# Shaping a minibinder against GrpE

The starting design is a 64-residue helical minibinder that lies against a largely helical, nonpolar surface of GrpE, a protein from Streptomyces.

Target sequence: MEKEQLPVTDLSLRRLLDERTADLQRVKAEYDNYRKQVRRDRMAVREIAVANVLRALLPVLDAVDRACELEPITPGLDGIADTLRTQLGSLGLQSFGEKGDAFDPAFHDAVAHLVSSDADRLACTQILCLGYRVGDHLLRPAHVEVVGPPRPE

Starting binder: NSEFSGPEDAELADELRDLARYLIRQAVEELSPELVSELRRLFRAVFREFGIEPPADVFADDDQ

A model of the two together, with the target as the first chain:
């Protein structure tokens, strides 16, 4: 009545090996998950720091934009404005708010609504003030007029 | 870790100092003194907010 018997030592070694292999696989998976979380946290911290710096620079951008509106455009002023936008863009600053954009209340502040039976959904028809963002961090909403169907009451 | 003091923060601080240096140098040559003064003031506010030392070559006399 003897089934196939592996030596007790051999069977114990197989089970130990299987357990240690499973332990190593689990530890590796946990380590990989930890590394992914640490990387995600570090990227998030840098993104927040960059966003805060860019938000603090918006008055500088506004001052240069005002100079472009109030003074004759010279090559020097044009170069300053272009360099500022290029350098801030390299940090991830994005302006938004274009005529024809689909209205998105997460990024647009609608200050007027023009009703149109020809439109299926709200779209930005005029950009009153550009919005700014970096990645998914909103720095300032765009102020827009929208056109589209009447809102439900 | 202290405020704005990690390795990535140091690179960002250097980039901001370089941007301010470039913009102020160009603005002195191209813009009215009033706008240059406003740009210096705005950059100082940014540097103060983040504890960054302003580049002395373009801010030293205005700190006095």
């Amino acid at each position: 009545m003897e089934k196939e018997q592996l030596p007790v030592t051999d069977l114990s070694l197989r089970r130990l090996l299987d357990e240690r292999t499973a332990d190593l696989q689990r530890v590796k998976a946990e380590y990989d998950n930890y590394r992914k979380q640490v990387r995600r946290d570090r990227m998030a911290v840098r993104e927040i720091a960059v966003a805060n710096v860019l938000r603090a620079l918006l008055p500088v951008l506004d001052a240069v934009d005002r100079a472009c509106e109030l003074e004759p455009i010279t090559p020097g002023l044009d170069g300053i404005a272009d360099t500022l936008r290029t350098q801030l863009g390299s940090l991830g600053l994005q302006s938004f708010g274009e005529k024809g954009d689909a209205f998105d209340p997460a990024f647009h502040d609608a200050v007027a609504h023009l009703v149109s039976s020809d439109a299926d959904r709200l779209a930005c028809t005029q950009i009153l003030c550009l919005g700014y963002r970096v990645g998914d961090h909103l720095l300032r909403p765009a102020h827009v007029e929208v056109v589209g169907p009447p809102r439900p009451e | 870790n202290s405020e704005f003091s990690g390795p990535e923060d140091a690179e960002l601080a250097d980039e901001l100092r370089d941007l301010a240096r470039y913009l102020i140098r160009q603005a002195v040559e191209e813009l009215s003194p009033e706008l240059v003064s406003e740009l210096r003031r705005l950059f100082r506010a940014v540097f103060r907010e983040f504890g960054i030392e302003p580049p002395a070559d373009v801010f030293a006399d205005d700190d006095q």

The binder's first helix runs from the target's Val50 and Leu91 toward Gly76 and Ile80, while its second covers the target's Asn52 to Val60. All structures and outcomes here are computed rather than measured. Each candidate is made from the current lead and compared with it.

## 1. Binder Ala56 to Pro

Grafting Ala56 to Pro onto the starting design leaves its predicted grip about the same. Neither residue at this third-helix position makes steady contact with the target. Binder Ser32 gains a hydrogen bond to the target's Glu71, without evident benefit. The starting design remains the current lead.

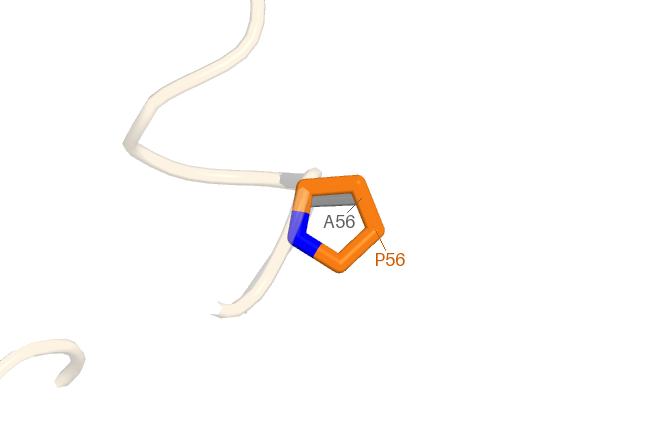
Binder Ala56 to Pro, with the old side chain gray and the new one orange; target residues, blue in these close-ups, are too distant to be drawn. Each close-up shows one of several predicted models, with close polar atoms joined by dashes; only those that persist from model to model count as bonds in the text.

## 2. Binder Phe4 to Pro

The Phe4 to Pro candidate is predicted to associate about as readily as the current lead. Phenylalanine in this loop rests against the target's Val53, whereas proline finds no lasting partner, suggesting that the contact contributes little. The change is not kept.

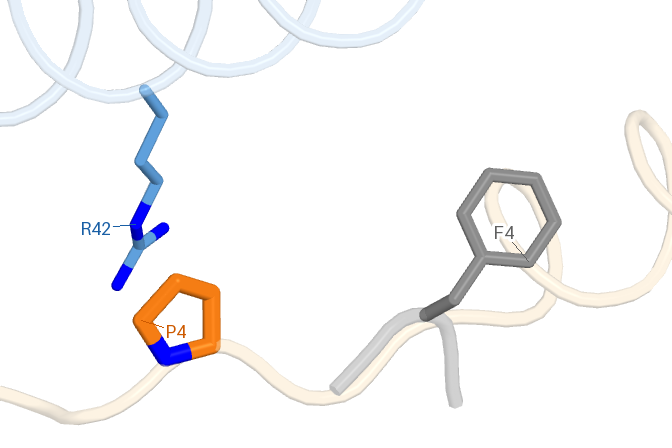
Binder Phe4 to Pro near target Arg42, with the old binder overlaid on the new pose.

## 3. Binder Ser5 to Ile

With Ser5 changed to Ile, predicted affinity probably rises above that of the current lead. Serine in this loop has no stable contact, while isoleucine grazes the target's Val53. A nonpolar side chain suits a valine neighbor, though so light a touch hardly explains the gain. This candidate becomes the current lead.

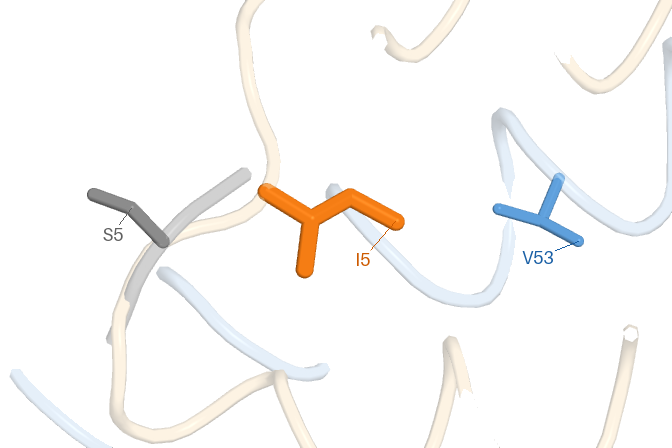
Binder Ser5 to Ile beside target Val53, with the old binder overlaid on the new pose.

## 4. Binder Ser32 to Arg

With Ser32 to Arg in place, the modelled binder appears to outbind the current lead by a wide margin. From the loop between the first two helices, serine only brushes the target's Glu71. Arginine forms a salt bridge with it and lies against the target's Leu77, probably because its long side chain offers both a positive tip and a nonpolar stem. Binder Tyr22 also hydrogen-bonds to the target's Thr83. The change is carried forward.

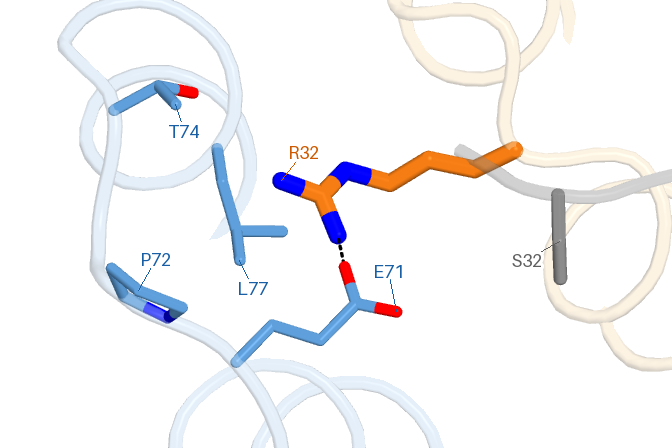
Binder Ser32 to Arg among target Glu71, Pro72, Thr74 and Leu77.

## 5. Binder Phe50 to Leu

Introducing Phe50 to Leu greatly loosens the predicted grip. On the second helix, the phenylalanine ring spans the target's Asn52, Val53 and Ala56, but leucine reaches only Val53. Binder Asp9 also loses its salt bridge to the target's Arg46, despite new packing by binder Glu8 and Leu12. Nonpolar character alone seems insufficient here without the ring's breadth. Phe50 stays.

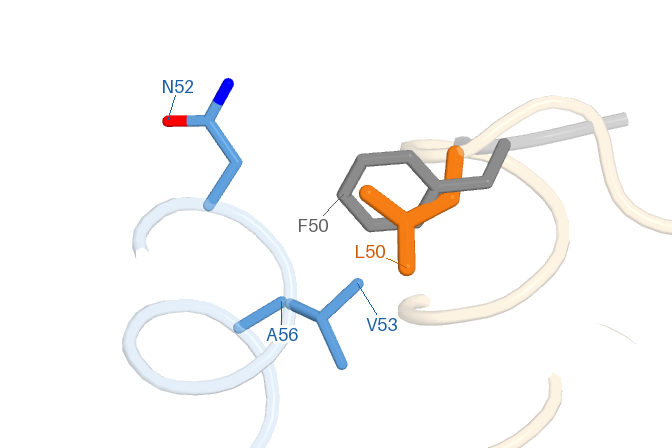
Binder Phe50 to Leu against target Asn52, Val53 and Ala56.

## 6. Binder Leu12 to Phe, Arg32 to Glu and Glu49 to Lys

This candidate is predicted to associate far less readily than the current lead. Beforehand, binder Leu12 contacts the target's Leu91, Arg32 pairs with the target's Glu71, and Glu49 skims the target's Ala56. Afterward, the binder cannot be placed reliably. Charge repulsion at position 32 is plausible, but this candidate cannot separate the three changes. None is kept.

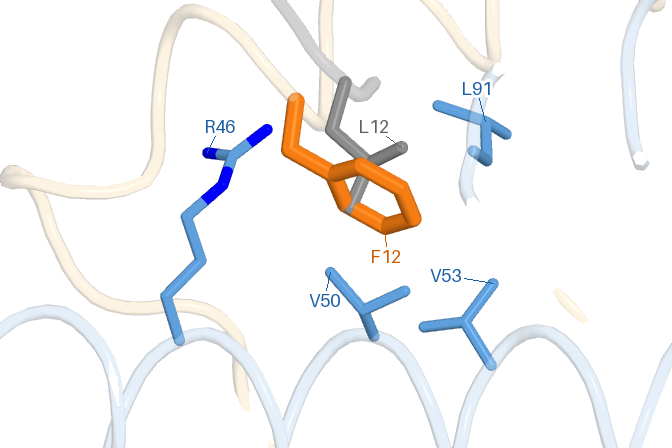
Binder Leu12 to Phe with target Arg46, Val50, Val53 and Leu91.

## 7. Binder Glu8 to Gln, Asp9 to Thr and Gln26 to Tyr

The computed affinity of this candidate probably sinks far below that of the current lead. The changes remove two first-helix acids near the target's Arg46, which Glu8 touches lightly and Asp9 holds in a salt bridge. They also put a bulky ring where Gln26 meets the target's Ile80. With no dependable pose, lost attraction cannot be distinguished from crowding, and all three are dropped.

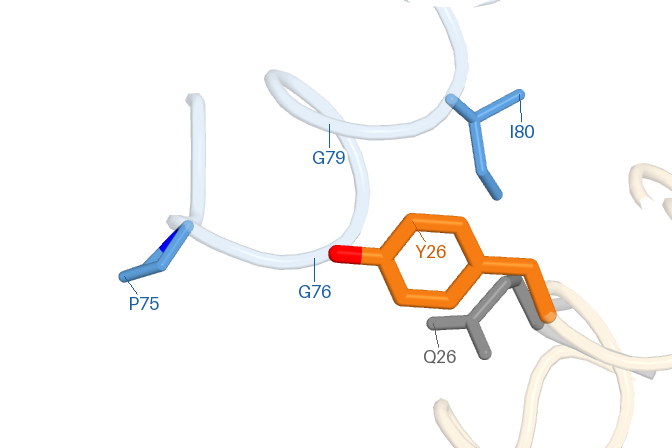
Binder Gln26 to Tyr near target Pro75, Gly76, Gly79 and Ile80.

## 8. Binder Tyr22 to Ser, Arg32 to Met and Phe50 to Tyr

With these changes in place, the binder is expected to fall far short of the current lead. Ser22 loses tyrosine's hydrogen bond and most of its contact with the target's Thr83. Met32 still covers the target's Leu77 but cannot form a salt bridge with Glu71. Tyr50 keeps the target's Val53 and hydrogen-bonds to the Asn52 backbone, but leaves Ala56.

Elsewhere, binder Gln26 gains hydrogen bonds to the target's Ile80 backbone and Thr83, while binder Glu30 loses its bond to the target's Thr74. New hydrogen bonds evidently need not offset what is lost. No single change can be blamed, and none is retained.

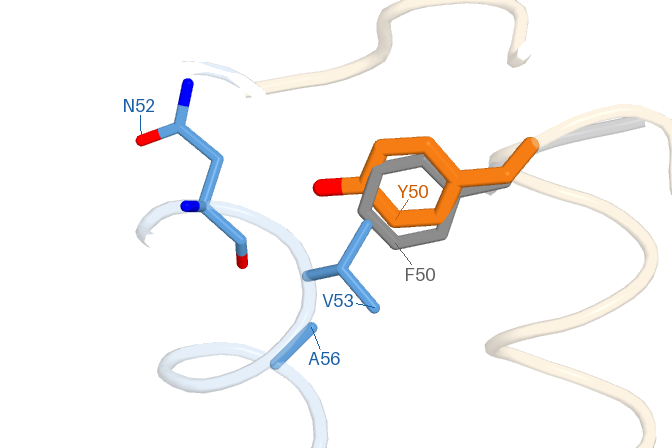
Binder Phe50 to Tyr against target Asn52, Val53 and Ala56.

## 9. Binder Phe50 to Ala

Putting Phe50 to Ala into the current lead sharply weakens its predicted hold. A methyl group replaces the ring that covers the target's Asn52, Val53 and Ala56, and the modelled pose becomes uncertain. Together with the leucine result, this suggests that the ring anchors the second helix. The change is discarded.

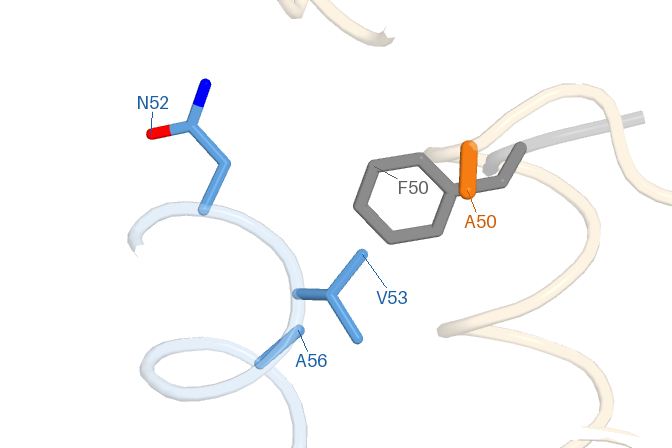
Binder Phe50 to Ala with target Asn52, Val53 and Ala56.

## 10. Binder Glu30 to Leu

The Glu30 to Leu candidate is modelled as associating much less readily than the current lead. At the end of the first helix, both residues sit against the target's Gly76, but only glutamate can hydrogen-bond to the target's Thr74. Binder Asp9 also loses the target's Arg46, while binder Leu12 and Leu16 gain nonpolar contacts. The polar link may help register the whole helix, and Glu30 stays.

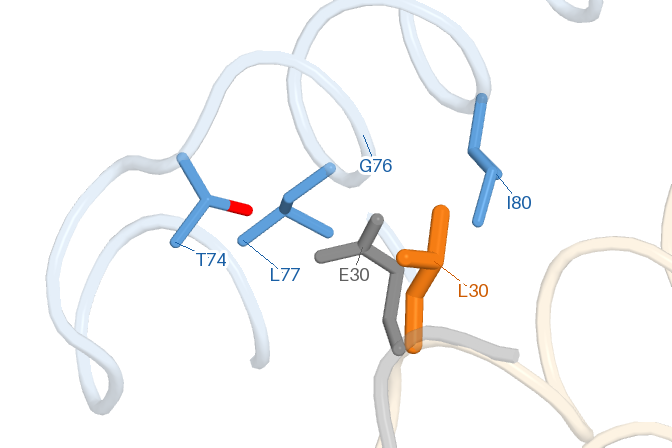
Binder Glu30 to Leu among target Thr74, Gly76, Leu77 and Ile80.

## 11. Binder Glu3 to Asn, Phe4 to Leu and Glu15 to Arg

This candidate's predicted affinity probably exceeds that of the current lead. Loop positions 3 and 4 have no steady target partner before or after. On the first helix, Glu15 only grazes the target's Leu91, whereas Arg15 lies against it and hydrogen-bonds to the target's Ser90. Binder Arg32 adds a hydrogen bond to the target's Thr74. Arginine's reach at position 15 is a plausible explanation, although the change is not isolated. All three changes enter the current lead.

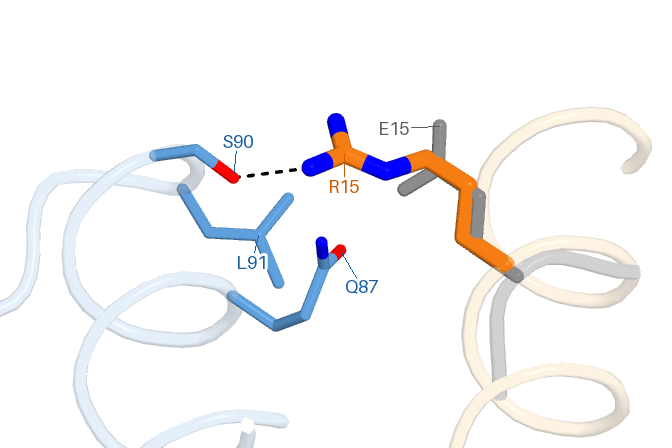
Binder Glu15 to Arg beside target Gln87, Ser90 and Leu91.

## 12. Binder Leu19 to Thr

With Leu19 to Thr in place, the binder appears in the prediction to underperform the current lead. Midway along the first helix, leucine fits against the target's Leu84 and Gln87. The shorter, more polar threonine scarcely reaches them, probably leaving that surface poorly covered. Binder Arg32 also loses its bond to the target's Thr74. Leu19 stays.

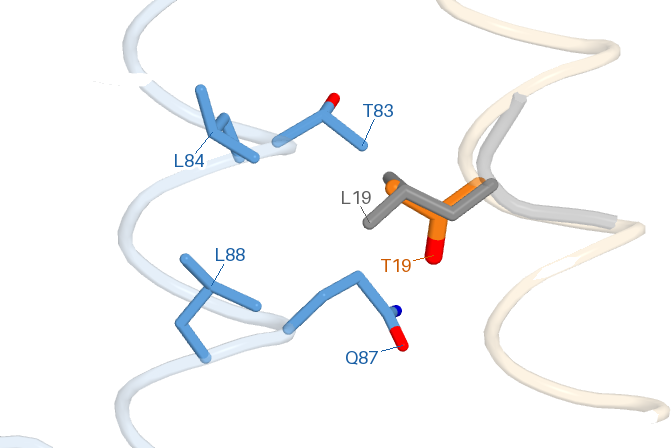
Binder Leu19 to Thr with target Thr83, Leu84, Gln87 and Leu88.

## 13. Binder Arg32 to Glu

Grafting Arg32 to Glu alone onto the current lead greatly loosens its computed grip. Arginine's contacts with the target's Glu71, Thr74 and Leu77 give way to a negative charge close to Glu71. New packing of binder Leu35 on the target's Ala63 and Val64 does not compensate. With the gain from serine to arginine, this suggests that the site favors a long, positive side chain. Arg32 stays.

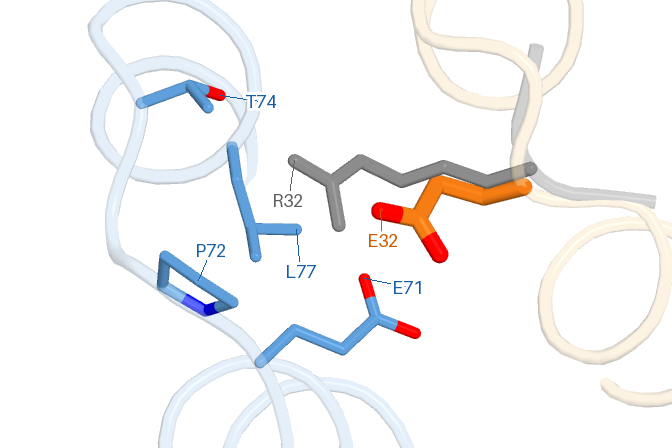
Binder Arg32 to Glu among target Glu71, Pro72, Thr74 and Leu77.

## 14. Binder Glu38 to Val

The Glu38 to Val candidate is expected to associate less readily than the current lead. This second-helix glutamate forms a salt bridge with the target's Arg66, while valine merely brushes the target's Ala63. The bond from binder Arg32 to the target's Thr74 also disappears. A faint nonpolar contact seems a poor exchange for a charge pair, and the change is dropped.

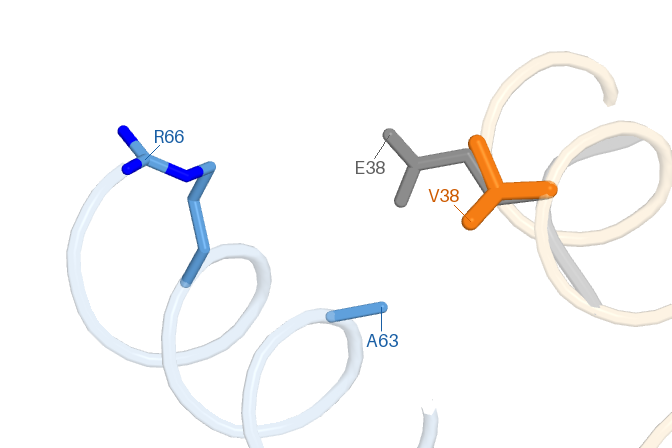
Binder Glu38 to Val near target Ala63 and Arg66.

## 15. Binder Asn3 to Ala

With Asn3 changed to Ala, predicted affinity probably stays level with the current lead. Neither side chain engages the target steadily, which fits a tolerant position near the chain's start. The current lead keeps Asn3.

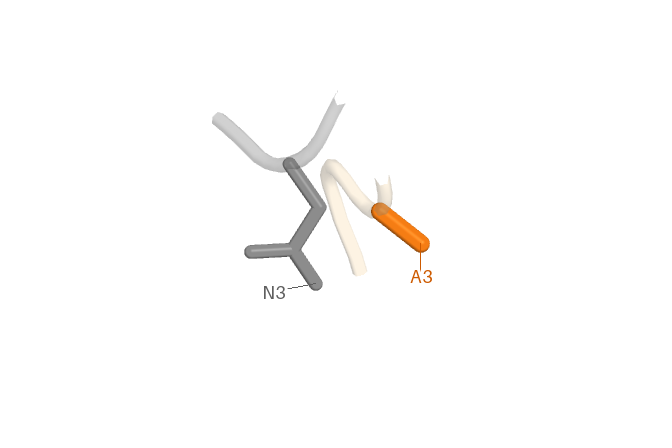
Binder Asn3 to Ala, with no target residue near enough to be drawn.

## 16. Binder Arg15 to Pro

With Arg15 to Pro in place, the modelled binder appears weaker than the current lead. Proline gives up the contacts with the target's Ser90 and Leu91 and, lacking a backbone amide hydrogen, may distort the helix. Binder Leu12 shifts from the target's Leu91 to Val50 and Val53, binder Leu23 leaves the target's Ile80, and binder Glu11 pairs with the target's Arg46. The loss may therefore reflect both side chain and backbone. Arg15 stays.

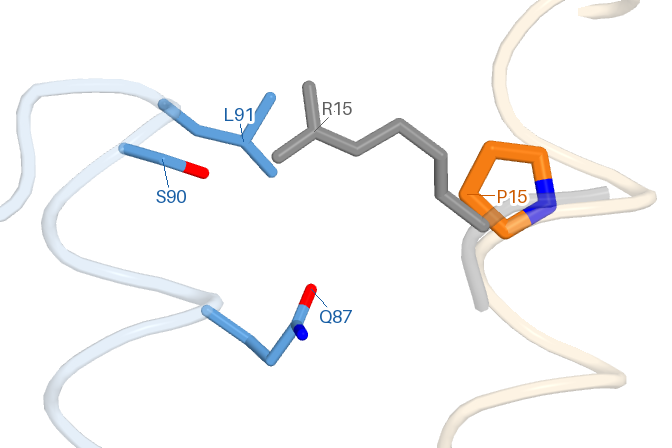
Binder Arg15 to Pro beside target Gln87, Ser90 and Leu91.

## The resulting design

The best design overall is candidate 11, carrying Glu3 to Asn, Phe4 to Leu, Ser5 to Ile, Glu15 to Arg and Ser32 to Arg. It is predicted to bind far better than the starting design, with a confidently modelled interface.

Final binder: NSNLIGPEDAELADRLRDLARYLIRQAVEELRPELVSELRRLFRAVFREFGIEPPADVFADDDQ

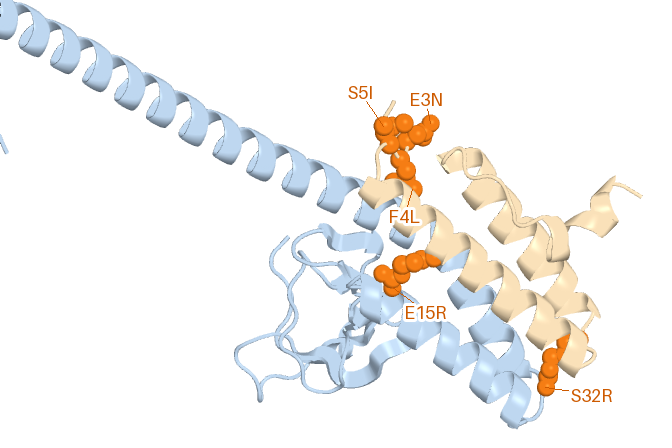
The final complex, with the target pale blue, the binder pale orange and side chains that differ from the start as orange spheres.

## What the target asks of a binder

The predictions favor a well-filled nonpolar core. Binder position 50 does best with phenylalanine across the target's Asn52, Val53 and Ala56, and position 19 with leucine against the target's Leu84 and Gln87. Binder Leu12, Leu16, Tyr22, Leu23, Gln26, Leu35, Leu42, Phe43 and Val46 complete the packing, although none is tested alone.

Around that core, they favor matched polar partners: binder Arg32 for the target's Glu71, Thr74 and Leu77, binder Glu30 for the target's Thr74, and binder Glu38 for the target's Arg66. Binder Arg15 against the target's Ser90 and Leu91, and Ile5 in the opening loop, also appear useful, with less certain explanations.

The changes to avoid, by these predictions, are smaller side chains at binder positions 19 and 50, a negative charge at 32, nonpolar replacements for the glutamates at 30 and 38, and proline at 15.